Mutating an antibody Fv against a helix-turn-helix domain

This site mixes oily and aromatic side chains with charged ones, so a binder must cover nonpolar surface without leaving polar groups short of partners. The target is a helix-turn-helix conjugative transposon-like domain-containing protein from Paenibacillaceae.

Target: MENKDDAEMITDRQLLELMQAVRQKDPEAMLQLIQLYKEDIVNISKFIHMPKEDAVSEIILEFLEYIQRSD

Starting Fv: VH: EVQLVQSGAEVKKPGESLKISCKGSGYTFRRRSIGWVRQMPGKGLEWMGVIFLIRSFIRYSPSFQGQVTISADKSISTAYLQWSSLKASDTAMYYCARTVWGDDGSSSFIYFDVWGKGTTVTVSS VL: QSVLTQPPSASGTPGQRVTISCSGSSSIDEDEGVYWYQQLPGTAPKLFIYRDDKRPSGVPDRFSGSKSGTSASLAISGLRSEDEADYYCAAWDDSLIAPVFGTGTKVTVL

This is the structural model for those sequences.
Amino acid sequence: MENKDDAEMITDRQLLELMQAVRQKDPEAMLQLIQLYKEDIVNISKFIHMPKEDAVSEIILEFLEYIQRSD
Amino acid sequence: EVQLVQSGAEVKKPGESLKISCKGSGYTFRRRSIGWVRQMPGKGLEWMGVIFLIRSFIRYSPSFQGQVTISADKSISTAYLQWSSLKASDTAMYYCARTVWGDDGSSSFIYFDVWGKGTTVTVSS
Amino acid sequence: QSVLTQPPSASGTPGQRVTISCSGSSSIDEDEGVYWYQQLPGTAPKLFIYRDDKRPSGVPDRFSGSKSGTSASLAISGLRSEDEADYYCAAWDDSLIAPVFGTGTKVTVL
């Protein structure tokens, strides 16, 4: 099945709760959020002109900072 | 049911501004990205750009950079395409489409699994 | 210079096999795969093939894709009148750092 993630998709409520935990700097919530978005992070890195592992690390840091500062 | 509902047809004059919308329902809006595709009358499909919803990361096709603005309001599950000053050459159909990852990790920027019905924009004097 | 070139048209009679080529320039990324979209008249495009040769649920198995290098092909076996549509390939362009659509092929069922 081409979109198995849709069948297991986190709900809006669950995602907002996870984001709230990330704003409270819960390390397990941070890892869970990164894992949930790992494909997005890799795909965004395709637009970044730097070594792949550096681009991924930069995007992860910016992603966590974005969540921790805003809704 | 997963749906993308686009705003209605627009008839505008050159120089006017416009903001058209694409509302997602039936899925967690923040979990997927939204791409925009232009189709000029009688022409093919053109990728305009993409927005990632969990973080407002936006990438434009080089052909559209500086020509349009892509944005979103995540609180109402809605993405937007916006012009500050329309031209007659902006006359086209504009589709929004949801991107997903393939089960093999393929690129999401060309994997559009759900499309809106499109918004017709007509720009004439 | 189009990055993904398709013939402008193709035709067949009901029951025949029709193939549509998609020729990519050297800037087309071979690893990201080729996608195919069907656009029925007056409607939005619909994904028919992803990553070269895979079909989403609900797409008939008479549609098949293949790829060799930067060139790809969509085949429609057992052609039916409802297959009359425009077909677009799509791929990632390493030079543009963006996805691109092919020039499009109108399939006519005679």
């Amino acid at each position: 099945m081409e979109n198995k993630d849709d069948a297991e998709m986190i709900t809006d409520r669950q995602l907002l709760e996870l984001m709230q935990a990330v704003r409270q700097k819960d390390p397990e919530a941070m890892l869970q959020l990164i894992q949930l978005y790992k494909e997005d992070i890799v795909n965004i890195s395709k637009f970044i002109h730097m070594p792949k592992e550096d681009a991924v690390s930069e995007i992860i840091l910016e992603f966590l900072e974005y969540i921790q500062r805003s809704d | 049911e997963v749906q993308l509902v686009q705003s209605g047809a627009e008839v505008k004059k050159p120089g006017e501004s416009l903001k058209i919308s694409c509302k997602g329902s039936g899925y967690t809006f923040r979990r997927r990205s939204i791409g925009w595709v232009r189709q000029m009358p009688g022409k093919g499909l053109e990728w305009m750009g993409v927005i990632f919803l969990i973080r407002s990361f936006i990438r434009y096709s080089p052909s559209f950079q500086g020509q349009v603005t892509i944005s979103a309001d995540k609180s109402i599950s809605t993405a937007y395409l916006q012009w500050s000053s329309l031209k007659a050459s902006d006359t086209a159909m504009y589709y929004c489409a949801r991107t997903v990852w393939g089960d093999d990790g393929s690129s999401s920027f060309i994997y559009f699994d759900v499309w809106g019905k499109g918004t017709t924009v007509t720009v004439s004097s | 210079q189009s990055v993904l070139t398709q013939p402008p048209s193709a035709s067949g009679t009901p029951g025949q096999r029709v193939t549509i080529s998609c020729s990519g320039s050297s800037s087309i990324d071979e690893d990201e795969g080729v996608y195919w979209y069907q656009q029925l008249p007056g409607t939005a495009p619909k994904l028919f093939i992803y990553r070269d040769d895979k079909r989403p649920s609900g797409v008939p198995d008479r549609f098949s894709g293949s790829k060799s290098g930067t060139s790809a092909s969509l085949a429609i076996s057992g052609l039916r009148s409802e297959d009359e549509a425009d077909y677009y390939c799509a791929a990632w362009d390493d030079s543009l750092i963006a996805p691109v659509f092919g020039t499009g092929t109108k399939v006519t069922v005679l």

Every structure here is a computer prediction, and each effect is judged from the modelled interface, not measured. H: and L: mark the antibody's heavy and light chains, each numbered sequentially; unprefixed residues belong to the target. Each candidate is built on, and compared with, the best design so far.

We begin with H:p.Arg30Leu in CDR-H1, where arginine lies against Leu15 and hydrogen-bonds to Tyr37 through its backbone. The mutation is predicted to strengthen binding and is kept. Leucine preserves both contacts, and probably suits its nonpolar neighbour better than a charged side chain does.

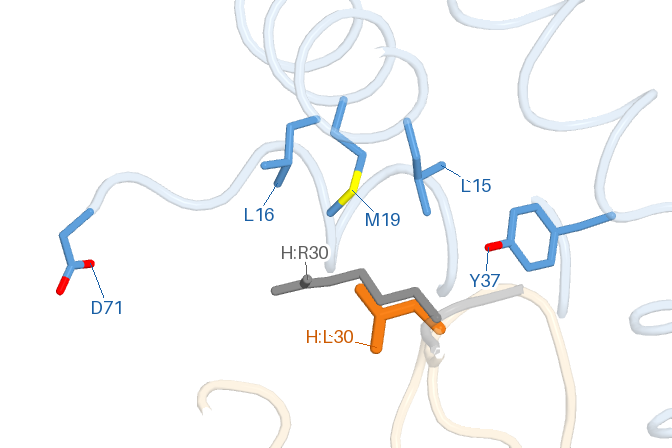
H:p.Arg30Leu near Leu15 and Tyr37, with the old side chain gray, the new one orange and target residues blue. Here and below, any dashes link polar atoms that lie close in one sampled model; the text counts only contacts that most of the models share.

Next, H:p.Ile110Phe changes a CDR-H3 residue with no lasting contact, and L:p.Ile97Ala shortens a CDR-L3 residue resting on Phe47. Predicted binding strengthens, so both are carried forward. The alanine only grazes Lys46 and Phe47, and H:Phe110 has no steady partner yet, but H:Trp47 and H:Phe52 now reach Phe47. The antibody may fit more closely around that ring.

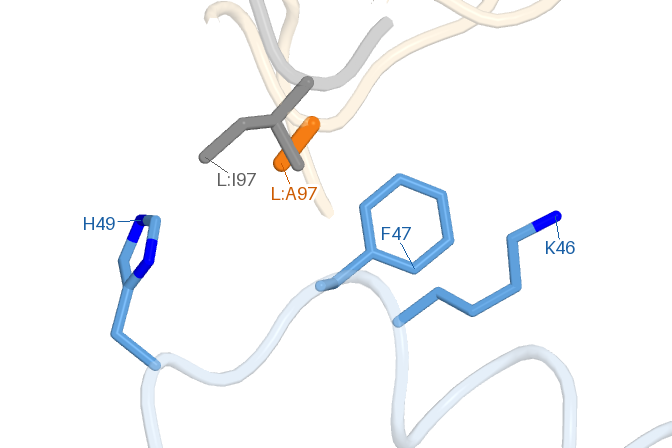
L:p.Ile97Ala beside Lys46, Phe47 and His49.

The following candidate combines H:p.Thr28Val with H:p.Phe52Met and H:p.Ile54Arg in CDR-H2. The threonine hydrogen-bonds to the backbone of Ile10 and Asp12, the phenylalanine covers Asp40, Ile44 and Phe47, and the isoleucine meets Met19, Tyr37, Phe63 and Ile67. Together they are predicted to weaken binding greatly and are dropped. No reliable pose emerges; losing a hydroxyl and a ring while forcing charge into an oily patch could all contribute.

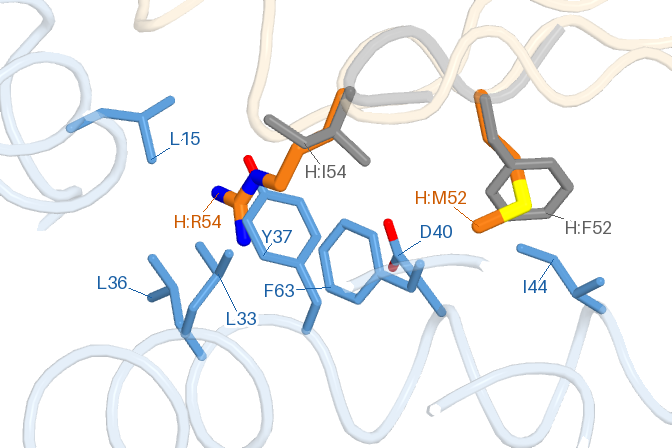
H:p.Ile54Arg and H:p.Phe52Met overlaid on the earlier pose, near Tyr37, Ile44 and Phe63.

Now consider H:p.Arg55Ser, H:p.Ser56Asn and H:p.Gly102Asp. The arginine pairs with Glu62 and lies on Phe63 and Tyr66, the serine brushes Tyr66, and the glycine backbone bonds to Asn43. This set is predicted to strengthen binding and becomes the best design so far. H:Ser55 hydrogen-bonds to Tyr37 and touches Phe63, H:Asn56 rests on Tyr66, and H:Asp102 has no steady contact. CDR-H1 also gains backbone bonds to Asp12. A closer fit may outweigh the lost salt bridge.

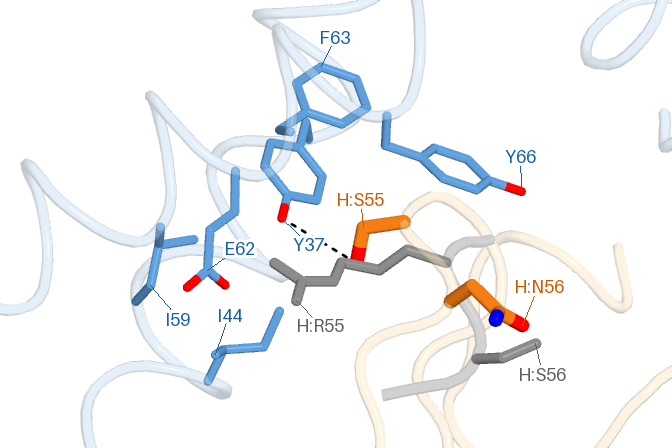
H:p.Arg55Ser and H:p.Ser56Asn near Tyr37, Glu62, Phe63 and Tyr66.

H:p.Trp101Gln, H:p.Phe110Ile and L:p.Ala98Val replace a tryptophan spanning Glu39, Val42 and Asn43, a phenylalanine now against Phe47, and an alanine skimming Phe47. Predicted binding is essentially unchanged, and the set is not kept. Glutamine just reaches Glu39, isoleucine loses contact, and valine still skims Phe47, suggesting that these CDR-H3 rings are not essential.

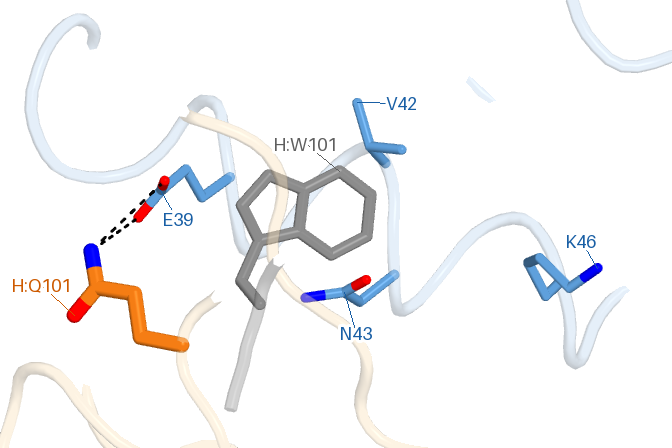
H:p.Trp101Gln beside Glu39, Val42 and Asn43.

The reversion H:p.Leu30Arg removes a leucine now nestled against Asp12, Leu15 and Leu16. It is predicted to weaken binding, so leucine stays. Arginine forms a salt bridge with Asp12 and still touches both leucines, but the backbone bonds from H:29 and H:30 to Asp12 disappear. The added charge pair apparently does not repay that loss.

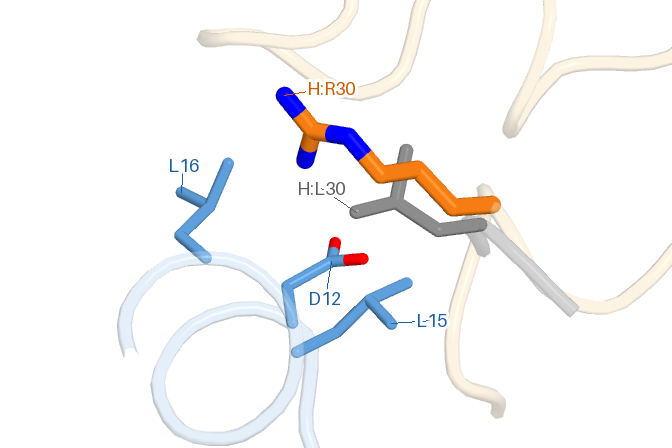
H:p.Leu30Arg beside Asp12, Leu15 and Leu16.

Another candidate joins H:p.Ile54Leu, H:p.Asp102Gly and H:p.Ser108Asn. The isoleucine contacts Leu15, Tyr37 and Phe63, the aspartate has no regular partner, and the serine grazes Val42 and Lys46. Stronger binding is predicted, and all three are adopted. Leucine retains Tyr37 and Phe63, glycine stays out of contact, asparagine brushes Lys46, and framework H:Lys74 settles against Tyr66. These small shifts do not clearly explain the gain.

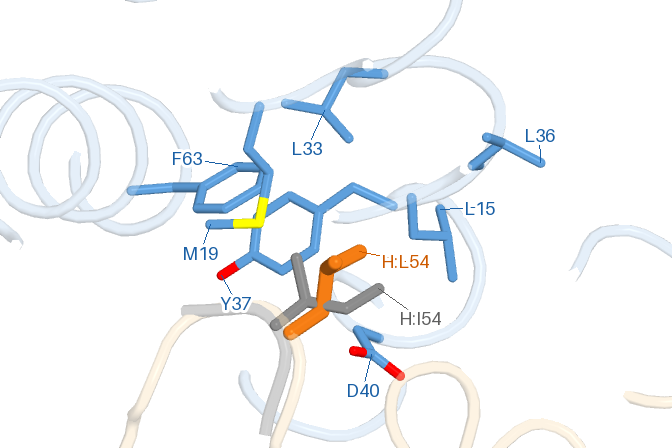
H:p.Ile54Leu near Leu15, Tyr37 and Phe63.

H:p.Phe29Asn, H:p.Leu30Phe and H:p.Leu54Phe alter both residues whose backbones bond to Asp12, along with the leucine on Tyr37 and Phe63. The model predicts much weaker binding, and the set is discarded. With no trustworthy pose, crowding by the two new rings or a reshaped CDR-H1 are only possibilities.

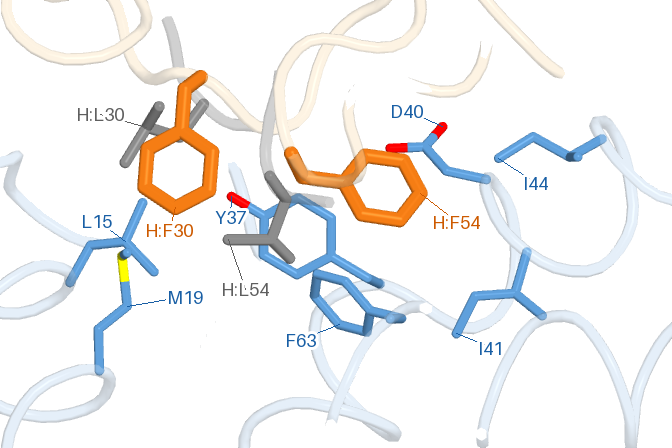
H:p.Leu54Phe and H:p.Leu30Phe with Leu15, Tyr37 and Phe63.

With H:p.Arg32Tyr and H:p.Phe57Ile, an arginine grazing Asn3 and a ring covering Ile44 and Phe47 are replaced. Predicted binding holds level, and neither is retained. Tyrosine hydrogen-bonds to Asn3, while isoleucine keeps Ile44 and trades Phe47 for Ile59 and Glu62. New salt bridges to Asp40 and Glu62 may offset the packing H:Phe52 loses.

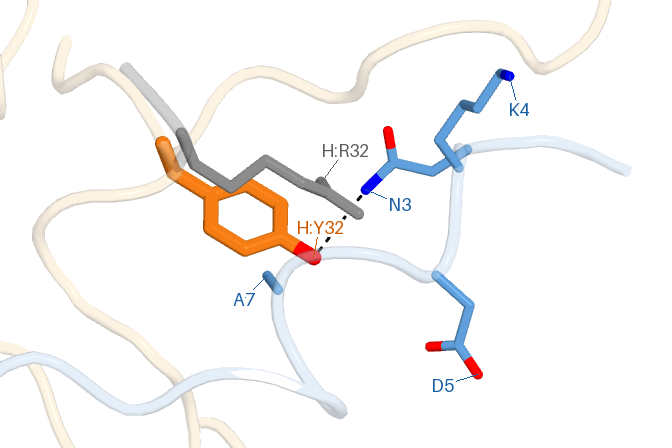
H:p.Arg32Tyr near Asn3, Lys4 and Asp5.

On its own, H:p.Phe110His swaps a ring touching Phe47 for a more polar one. No real change in binding is predicted, so phenylalanine remains. Histidine only brushes Lys46, suggesting that this position adds little to the grip on Phe47.

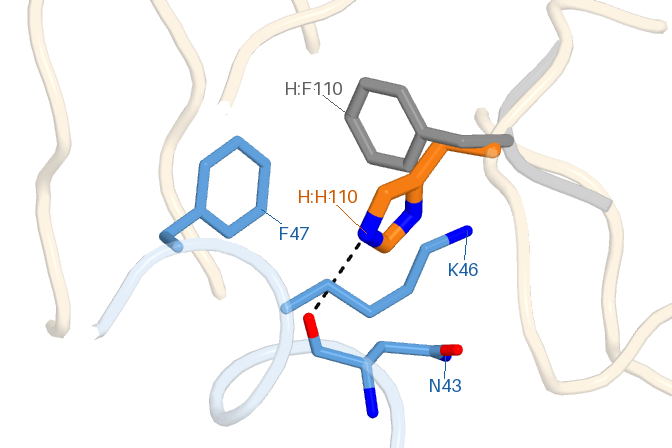
H:p.Phe110His near Asn43, Lys46 and Phe47.

H:p.Leu30Arg returns alongside H:p.Ser55Ala and H:p.Asp103Lys. The leucine covers Asp12, Leu15 and Leu16, the serine bonds to Tyr37, and the aspartate has no steady contact. This combination is predicted to weaken binding sharply and is rejected. Arginine again pairs with Asp12, alanine cannot make the hydroxyl's bond, and lysine finds no partner. Losing the Tyr37 bond plausibly compounds the cost of arginine.

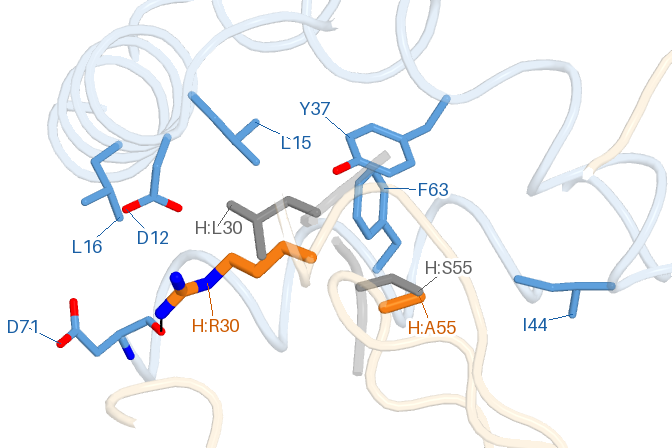
H:p.Leu30Arg and H:p.Ser55Ala near Asp12, Leu15, Tyr37 and Phe63.

H:p.Leu30Tyr and H:p.Ser55Asn enlarge that same leucine by Asp12 and serine on Tyr37. Predicted binding falls steeply, and both are dropped. Tyrosine keeps Leu15 and gains a backbone bond to Tyr37, but leaves Asp12 and Leu16; asparagine touches only Phe63. The extra bulk may displace the loops, despite new salt bridges from H:Arg31.

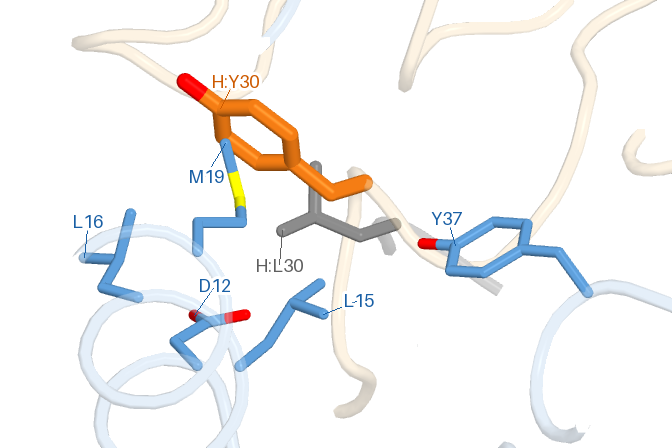
H:p.Leu30Tyr near Asp12, Leu15, Leu16 and Tyr37.

H:p.Tyr27Ile changes a residue that skims Asp12, while L:p.Glu32Asp shortens the CDR-L1 partner of Lys46. The pair is predicted to weaken binding markedly and is set aside. Neither new residue holds a contact, and H:Thr28 lets go of Ile10, Thr11 and Asp12. Aspartate may be too short for the salt bridge, and the tyrosine may have been bracing CDR-H1.

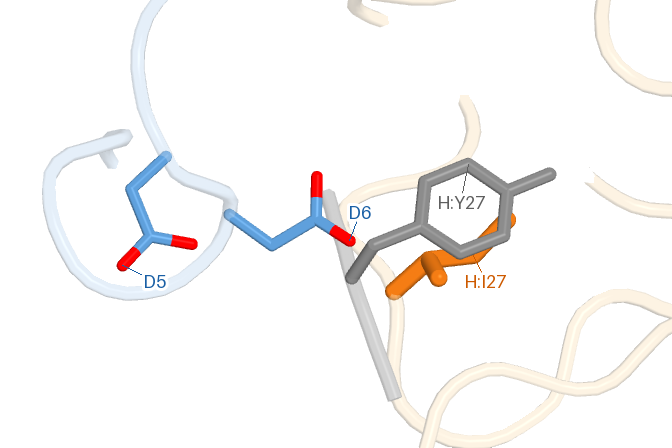
H:p.Tyr27Ile near Asp5 and Asp6.

In CDR-H2, H:p.Val50Phe and H:p.Phe57Tyr enlarge two residues touching Phe47, the second of which also covers Ile44. Far weaker binding is predicted, so neither is kept. H:Phe50 still meets Phe47, but H:Tyr57 retains only Ile44 and H:Leu54 leaves Phe63, which suggests crowding.

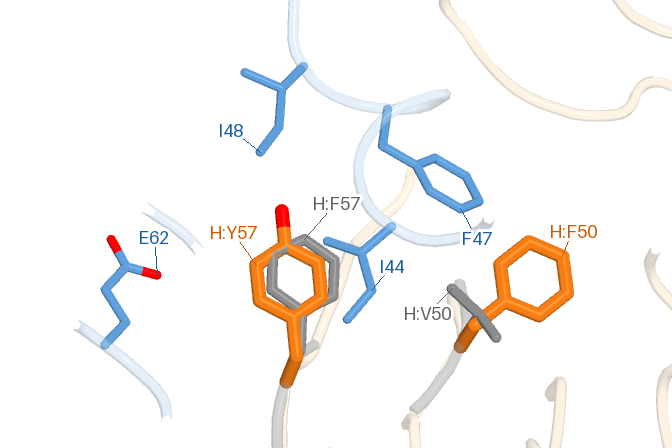
H:p.Phe57Tyr and H:p.Val50Phe near Ile44, Phe47 and Glu62.

Next come H:p.Leu30Pro, H:p.Asp103Thr and H:p.Phe109Tyr. The leucine backbone bonds to Asp12, the aspartate has no lasting contact, and the phenylalanine brushes Asn43 and Lys46. They are predicted to weaken binding severely and are abandoned. The model cannot place the antibody with confidence. Proline lacks a backbone NH to donate, making it a plausible but unisolated cause.

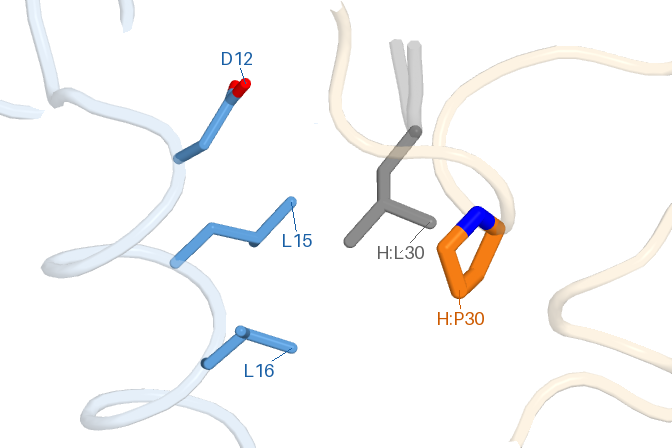
H:p.Leu30Pro beside Asp12, Leu15 and Leu16.

H:p.Tyr27Met, H:p.Phe52Asn and H:p.Phe57Leu remove three rings: one skims Asp12, and the others share Ile44 and Phe47, with H:Phe52 also covering Asp40 and Asn43. Predicted binding is much weaker, and the set is dropped. Methionine still skims Asp12, asparagine bonds to Asp40, and leucine meets Ile44, Glu62 and Phe63. H:50, H:52 and H:57 all lose Phe47, probably more than a hydrogen bond can replace.

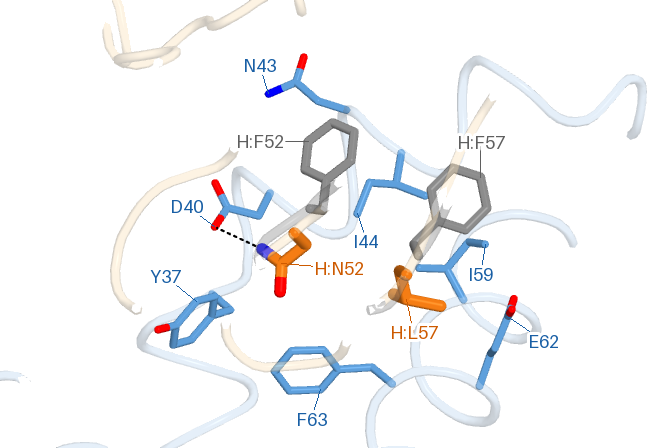
H:p.Phe52Asn and H:p.Phe57Leu near Asp40, Ile44 and Phe63.

In the light chain, L:p.Tyr50Leu, L:p.Pro56Leu and L:p.Ser95Gly replace residues that lightly touch Glu2, Met1 and His49, respectively. Predicted binding stays about the same, and they are not adopted. Neither leucine holds a contact and glycine still brushes His49, so these peripheral contacts seem to matter little.

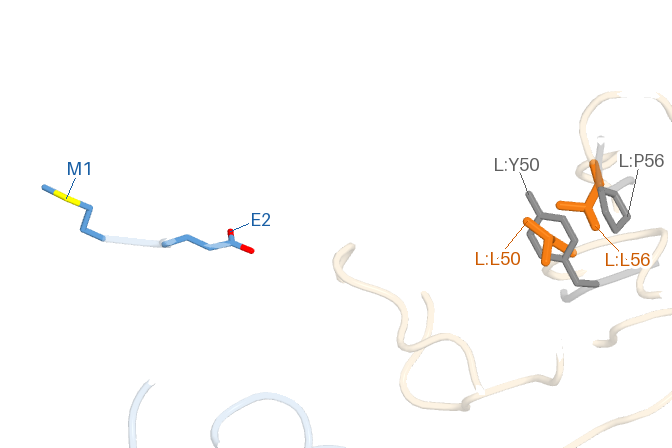
L:p.Tyr50Leu and L:p.Pro56Leu near Met1 and Glu2.

Tested alone, H:p.Val50Phe replaces the small valine against Phe47. It is predicted to weaken binding greatly, so valine stays. The new ring touches Phe47, but H:Trp47 and H:Phe57 no longer do, as if it had wedged them away. This mutation could by itself account for the earlier loss with H:p.Phe57Tyr.

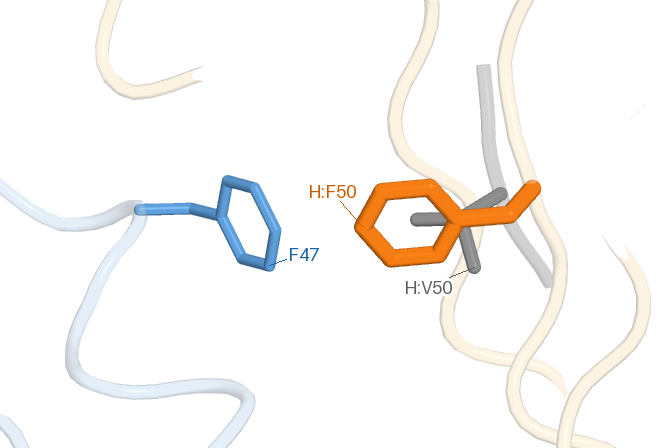
H:p.Val50Phe beside Phe47.

The best design overall carries H:p.Arg30Leu, H:p.Ile54Leu, H:p.Arg55Ser, H:p.Ser56Asn, H:p.Ser108Asn, H:p.Ile110Phe and L:p.Ile97Ala. It has a confidently modelled interface and is predicted to bind far more strongly than the starting Fv.

Final Fv: VH: EVQLVQSGAEVKKPGESLKISCKGSGYTFLRRSIGWVRQMPGKGLEWMGVIFLLSNFIRYSPSFQGQVTISADKSISTAYLQWSSLKASDTAMYYCARTVWGDDGSSNFFYFDVWGKGTTVTVSS VL: QSVLTQPPSASGTPGQRVTISCSGSSSIDEDEGVYWYQQLPGTAPKLFIYRDDKRPSGVPDRFSGSKSGTSASLAISGLRSEDEADYYCAAWDDSLAAPVFGTGTKVTVL

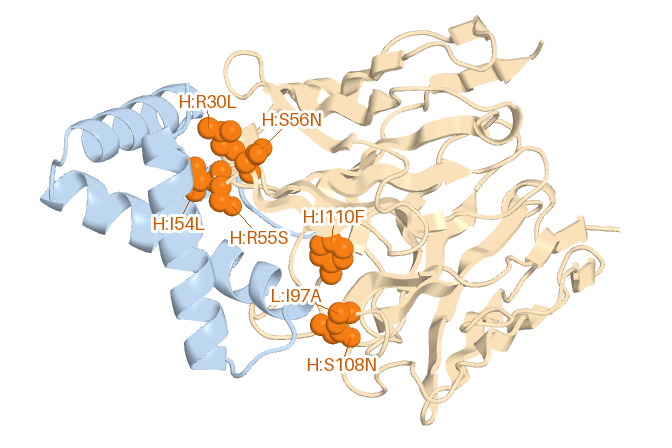
The final complex, target pale blue and binder pale orange, with side chains that differ from the start as orange spheres.

For this target, the predictions favor leucine at H:30 against Leu15 and Leu16, with H:Thr28 and the CDR-H1 backbone bonding to Ile10 and Asp12. They favor a snug enclosure around Phe47, built from H:Trp47, H:Phe52, H:Phe57 and L:Trp92, with a small valine at H:50. On evidence from combined mutations, Tyr37 and Phe63 suit an aliphatic residue at H:54 and serine at H:55, Tyr66 suits H:Asn56, and Lys46 suits the reach of glutamate at L:32.

The clearest things to avoid are phenylalanine at H:50 and arginine at H:30. Rings or proline at H:30, arginine or phenylalanine at H:54, and removal of the H:52 ring appear only in combinations with much weaker predicted binding. H:101, H:110 and the light-chain periphery look more tolerant. Throughout, the predictions favor close fit and preserved hydrogen bonds over extra bulk or added salt bridges.